# Substitutions in a nanobody against a peptidyl-prolyl cis-trans isomerase

The starting design is a 116-residue nanobody, modelled against a peptidyl-prolyl cis-trans isomerase with its CDR3 loop in a largely aromatic pocket.

Target: MGLIIEDIETGSGKEAVKGKEITVHYTGWLEDGTQFDSSLERRQPLTITLGAGQVIAGWDEGFGGMKEGGKRRLTIPPEMGYGTRGAGGVIPPNATLVFEVELLKVYG

Starting design: QLQLVESGGGLVQAGGSMRLSCAASGSVSNYIMGWHRQAPGKQRELVAAIAGSKTYIDDSVKGRFTISRDNTKNTVYLQMNSLKVEDTAVYYCARLEIIRLGGDYWGQGTQVTVSS

All structures and effects on binding here are computed, not measured. Numbering is sequential along each chain, and residues belong to the binder unless labelled as the target's.

In CDR3, I99 sits among target Y26, L46, W59 and F99. I98 lies against target F36, A87 and I91, and its backbone hydrogen-bonds to target Y82, while L101 pairs backbones with target Q54. CDR1 meets helical target residues E41 and R42, and CDR2 reaches target loops at T34 and G89.

Each step modifies the running best, initially this design.

## Step 1: S29R and Y56E

S29 grazes target R42, and Y56 rests on target G89. With the running best as the baseline, the pair leaves predicted affinity about level. R29 still only grazes target R42, and E56 barely reaches target G89, suggesting that the ring contributes little.

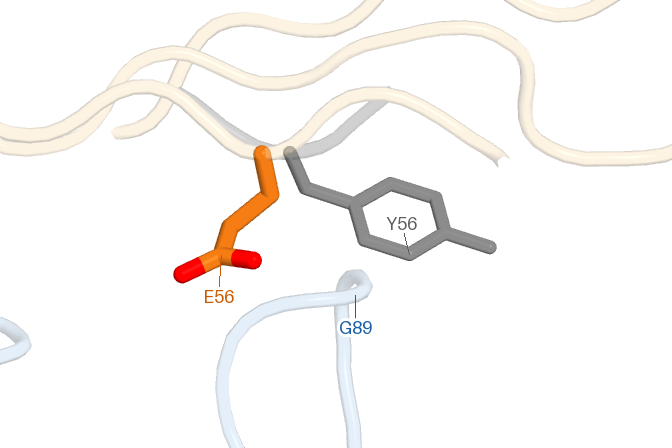
Y56E beside target G89, with the old side chain gray, the new one orange and the target blue. In every panel, a dashed line is a polar contact in that particular model; some don't hold up in repeat predictions, and the text doesn't count them.

## Step 2: Y31I and I98V

Y31 leans on target R42, and I98 on target F36, A87 and I91. Basically, these substitutions push predicted binding sharply downward. No reliable pose emerges. Valine may underfill the hydrophobic patch, though Y31I could share the blame.

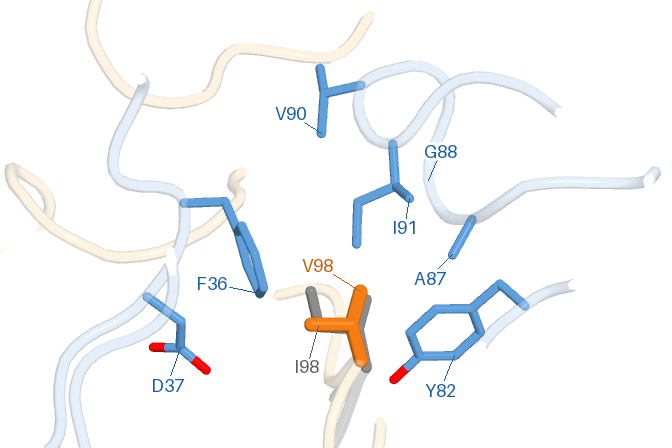
I98V near target F36, Y82, A87 and I91.

## Step 3: I98P, I99G and L101W

I98 contacts target F36, I99 fills the pocket, and L101 touches target Q54 and V55. For this binder, the trio is predicted to hinder binding severely. The nanobody cannot be placed confidently. Proline restricts the backbone and glycine removes a side chain, so CDR3 may lose both shape and packing.

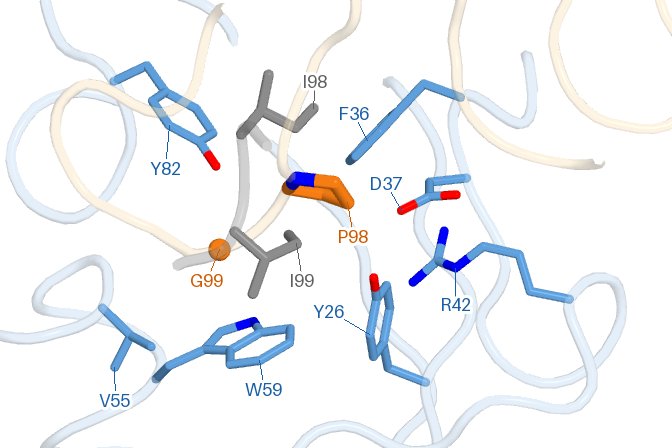
I99G and I98P among target Y26, F36, W59 and Y82.

## Step 4: I32Q and I99Y

I32 touches target V90, while I99 reaches target Y26 and W59. The computed effect is strongly unfavorable for binding. The new contacts are uncertain, but tyrosine may overfill the pocket, and polar glutamine may suit target V90 poorly.

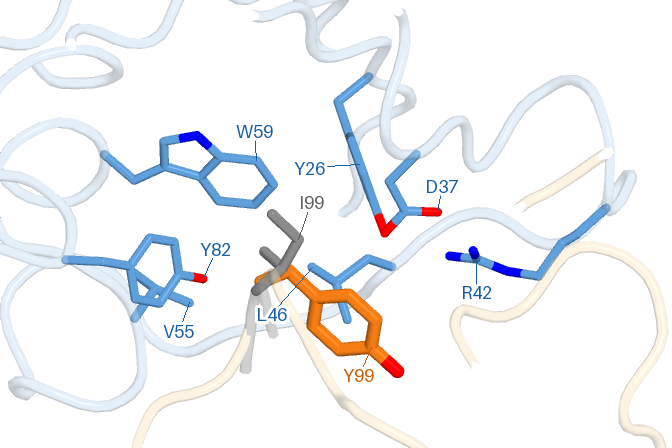
I99Y among target Y26, L46, W59 and Y82.

## Step 5: N30Q and A51F

N30 hydrogen-bonds to target E41 and R42, and A51 brushes target F36 and V90. Against the running best, predicted affinity stays near baseline. Q30 keeps its neighbors without the hydrogen bonds, while F51 settles against target F36 and V90. Loss and gain may cancel, or both may be small.

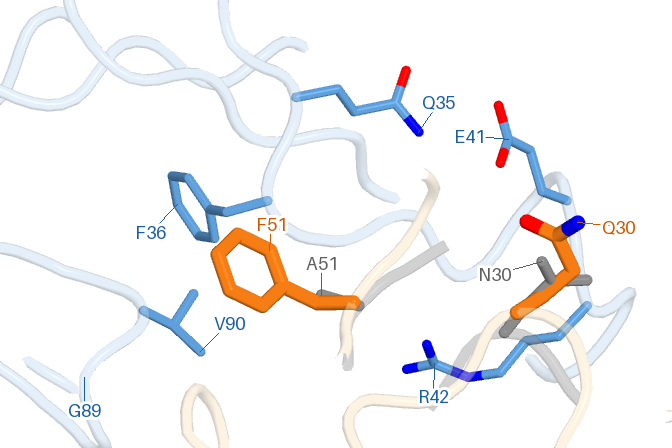
N30Q and A51F with target F36, E41, R42 and V90.

## Step 6: N30G, Y31R and Y56M

N30 and Y31 meet the target helix at R42, and Y56 covers target G89. Overall, the substitutions push predicted binding almost nowhere. G30 loses the hydrogen bonds, R31 bonds to target Q44 but approaches the positive target R42, and M56 meets target V90 as I32 leaves it. This rim appears to tolerate trade-offs.

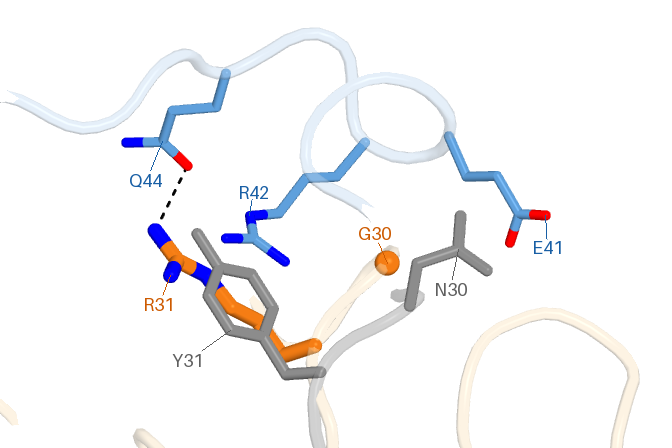
Y31R and N30G beside target E41, R42 and Q44.

## Step 7: S29G, Y31I and R100K

S29 skims target R42, Y31 lies against it, and R100 touches target L46. For this binder, the set greatly hinders modelled binding. G29 has no stable contact, I31 and K100 keep their partners, and K100 adds a hydrogen bond to the target T47 backbone. These contacts do not explain the drop.

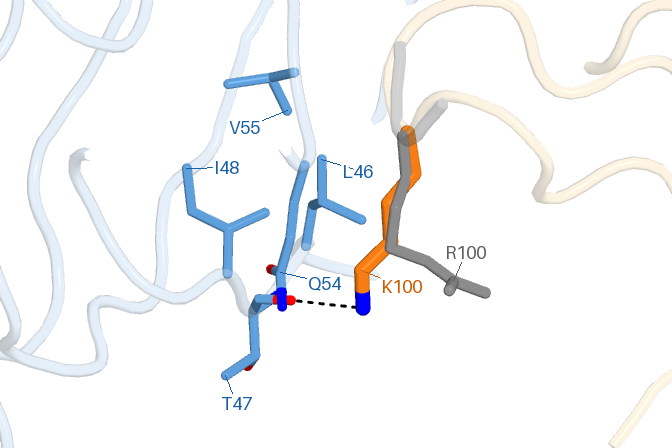
R100K beside target L46, T47 and I48.

## Step 8: N30Q, K54Q and I99M

N30 bonds to the target helix, K54 touches target T34, and I99 occupies the pocket. The predicted effect on binding is roughly neutral. Both glutamines make looser contacts, while M99 keeps target Y26, W59 and F99 and trades target L46 for target I56. Flexible, nonpolar methionine probably adapts to the cavity.

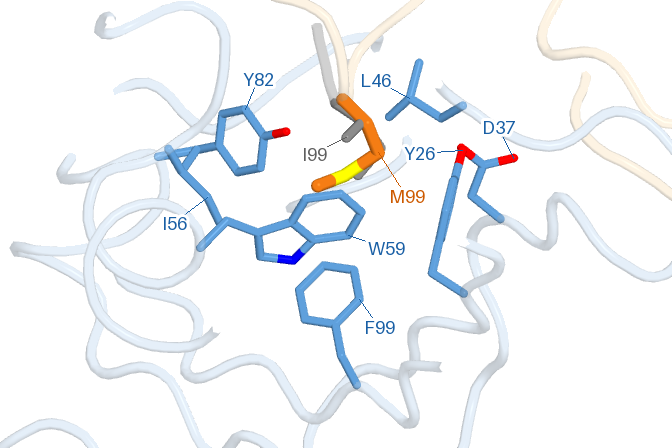
I99M among target Y26, I56, W59 and F99.

## Step 9: Y31E, I98V and I99V

Y31 contacts target R42, I98 target A87, and I99 the pocket. Relative to the running best, the trio greatly lowers predicted affinity. E31 touches target R42 without a salt bridge, and N30 loses its bond to that arginine. V98 exchanges packing with target A87 for target Y82, and V99 loses target L46. Several small losses may add up.

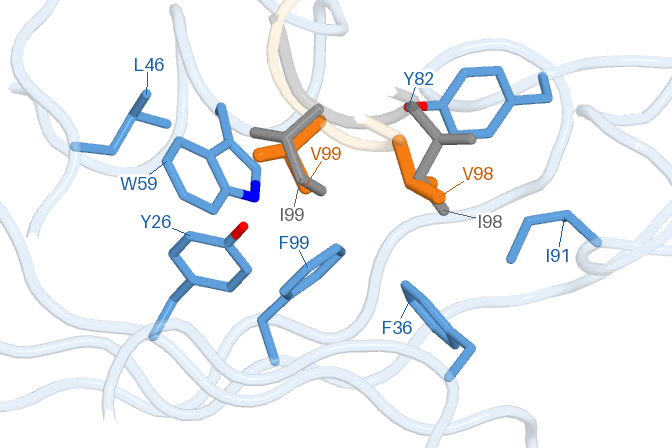
I99V and I98V among target Y26, F36, W59 and I91.

## Step 10: Y31E, I99V and L101Q

Y31 meets target R42, I99 the pocket, and L101 target Q54 and V55. Basically, this combination pushes expected binding far downward. No dependable pose results, leaving the cause open, although each substitution removes nonpolar surface.

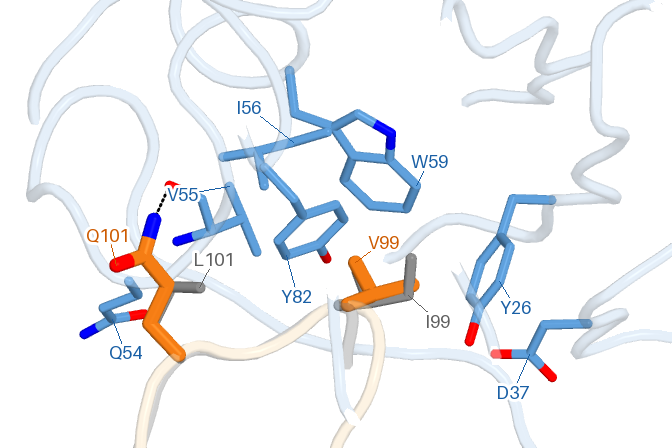
I99V and L101Q near target Y26, Q54, V55 and W59.

## Step 11: Y31F and I98R

Y31 rests against target R42, and I98 against target F36, A87 and I91. For this binder, the pair is expected to hinder binding badly. Its placement becomes uncertain. Burying a charge in a hydrophobic patch seems costlier than losing a hydroxyl, but neither change is tested alone.

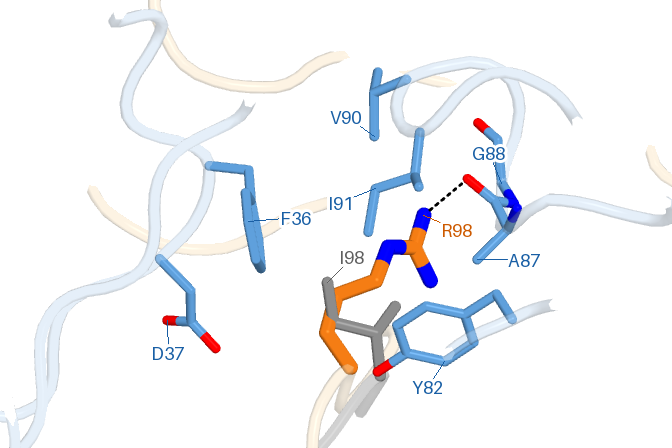
I98R near target F36, D37, Y82 and I91.

## Step 12: K54R and L101R

K54 touches target T34, while L101 contacts target Q54 and V55. The predicted effect is favorable for binding, and both substitutions enter the running best.

R54 keeps target T34 and hydrogen-bonds to the target V90 backbone. R101 gives up target V55, retains the pairing with target Q54 and bonds to the target G53 backbone. R100 also gains target I48. Arginine's long reach toward backbone carbonyls may help at either site.

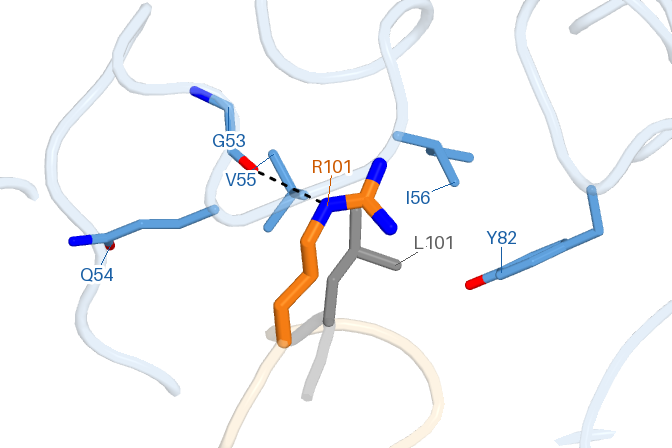
L101R beside target G53, Q54 and V55.

## Step 13: I32V and A51L

I32 now touches target D37 and V90, and A51 lightly meets target F36 and V90. With the new running best as the baseline, the pair lowers predicted affinity. L51 engages target F36, but V32 loses target D37, I98 loses target I91, and binder L46 leaves target G88. The nanobody may have shifted in its seat.

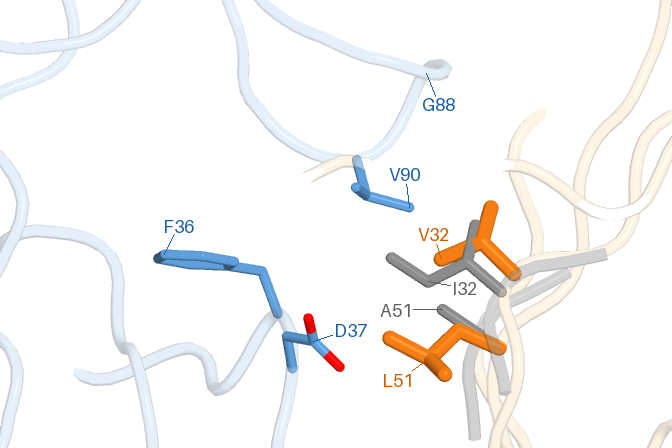
I32V and A51L near target F36, D37, G88 and V90.

## Step 14: I32H and I98H

I32 lies against target D37 and V90, and I98 against target F36, A87 and I91. Together, the histidines push computed binding steeply downward. No pose is trustworthy. Flat, polar rings probably fit these largely nonpolar sites poorly.

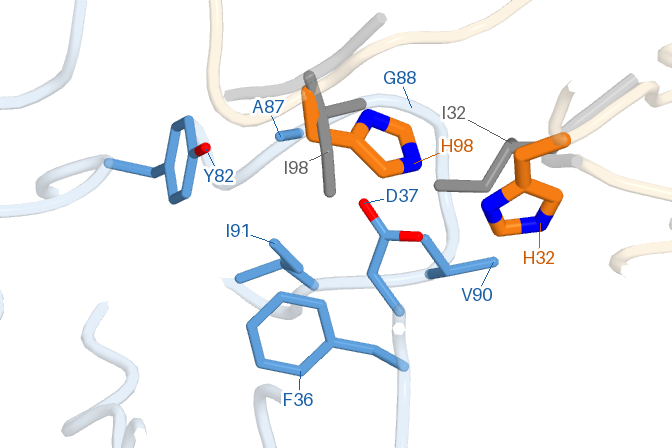
I98H and I32H among target F36, D37, V90 and I91.

## Step 15: I98L and I99V

I98 contacts target F36, and I99 reaches target L46 in the pocket. For this binder, the pair hinders predicted binding. L98 loses target F36, V99 loses target L46, and N30 loses its bond to target R42. These losses apparently outweigh V99's new backbone bonds to target I56 and Y82 and a salt bridge from E97 to target R42.

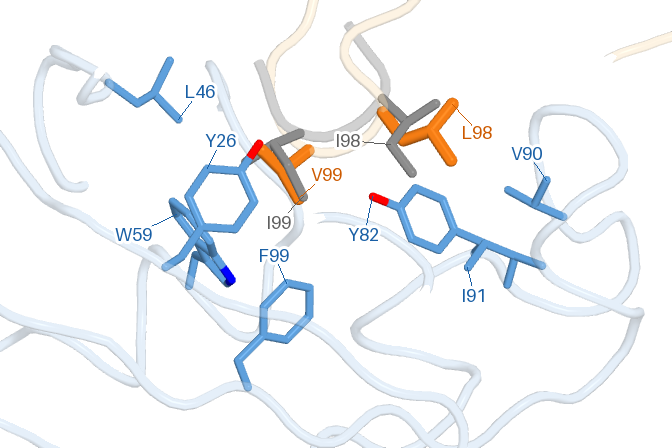
I99V and I98L among target Y26, W59, Y82 and I91.

## Step 16: I98V, I99V and D104L

I98 touches target A87 and I99 the pocket, while D104 has no lasting contact. The modelled effect is highly unfavorable for binding. V98 loses target A87, V99 loses target L46, and L104 stays uninvolved. Despite gains elsewhere, N30, R54 and Y56 also shed contacts, suggesting a broader shift.

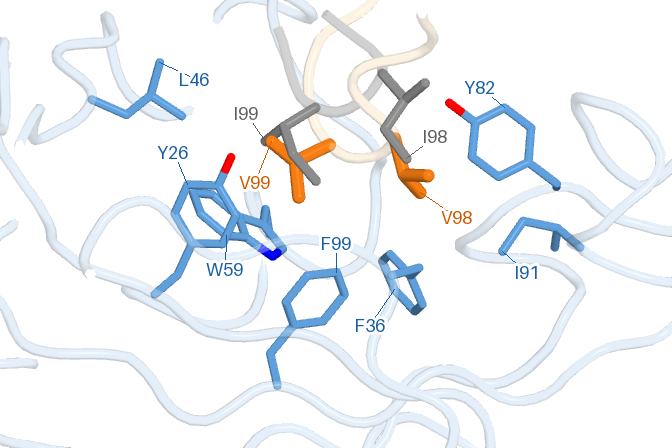
I99V and I98V near target F36, L46, Y82 and F99.

## Step 17: N30S and R101G

N30 bonds to the backbone of target E41, and R101 to those of target G53 and Q54. Compared with the running best, predicted affinity falls sharply. The bonds to target E41 and G53 vanish, and G101 retains only backbone pairing. Since position 30 tolerates glycine in step 6, R101G is the likelier cause.

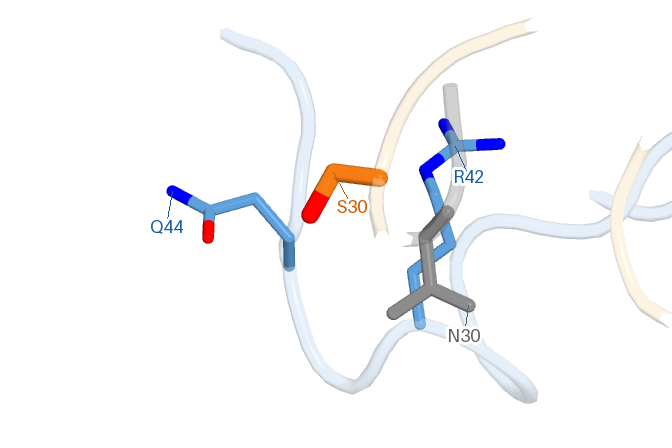
N30S near target R42 and Q44, with the old binder superimposed on the new pose.

## Step 18: Y31E, I99V and R101Q

Y31 touches target R42, I99 the pocket, and R101 target G53 and Q54. Basically, the trio drives predicted binding far downward. E31 stays against target R42 and V99 keeps the aromatic contacts, but Q101 retains only backbone pairing. R100 loses target I48, and N30 its bond to target R42. Both flanks of the pocket may be weakened.

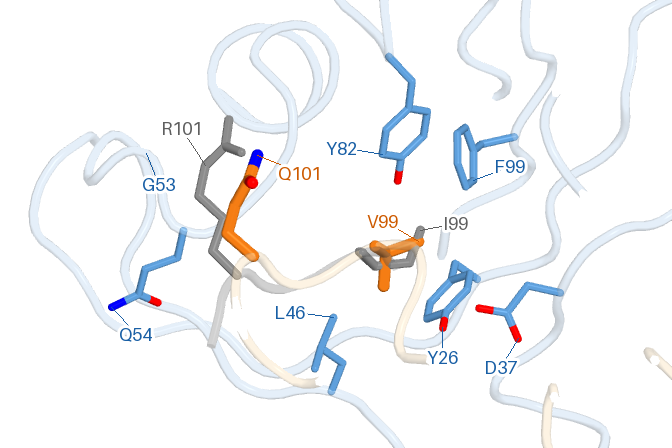
I99V and R101Q near target Y26, G53, Q54 and F99.

## Step 19: R54I, T55I and I99V

R54 touches target T34 and bonds to target V90, T55 has no stable partner, and I99 fills the pocket. For this binder, the set is predicted to help binding, and it is carried forward.

I54 nestles against target T34, F36 and V90, while I55 makes no steady contact. V99 keeps the aromatic contacts, I98 adds packing with target Y82, and E97 no longer crowds the like-charged target D37. Hydrophobic packing at 54 plausibly contributes, but no substitution is isolated.

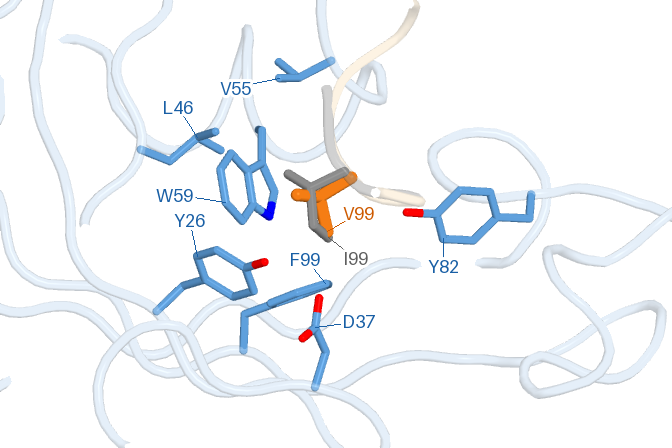
I99V among target Y26, W59, Y82 and F99.

## The resulting design

The overall best carries K54I, T55I, I99V and L101R relative to the start. It is predicted to bind far better, with a confidently modelled interface.

Final design: QLQLVESGGGLVQAGGSMRLSCAASGSVSNYIMGWHRQAPGKQRELVAAIAGSIIYIDDSVKGRFTISRDNTKNTVYLQMNSLKVEDTAVYYCARLEIVRRGGDYWGQGTQVTVSS

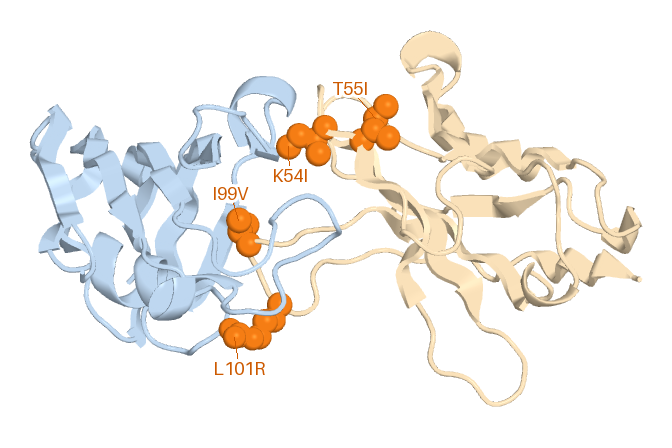
The final complex, with the target pale blue, the binder pale orange and side chains that differ from the start as orange spheres.

## What this target wants

The predictions favor a hydrophobic CDR3 tip. Isoleucine at 98 spans target F36, Y82, A87 and I91, and every design replacing it fares worse, though always alongside other changes. Position 99 suits a medium-sized nonpolar side chain against target Y26, W59 and F99. Isoleucine and methionine appear to fit, and valine occurs in both the best design and several poorer ones.

Around that core, they favor arginine at 101, reaching the target backbone at G53, and isoleucine at 54, against target F36 and V90. Y31, I32 and R100 seem worth keeping, while positions 29, 30 and 56 look more permissive.

They disfavor combinations that put proline, polar or charged residues at 98, glycine or tyrosine at 99, or glycine, glutamine or tryptophan at 101. Added hydrogen bonds or salt bridges do not guarantee better predicted binding when core packing is lost.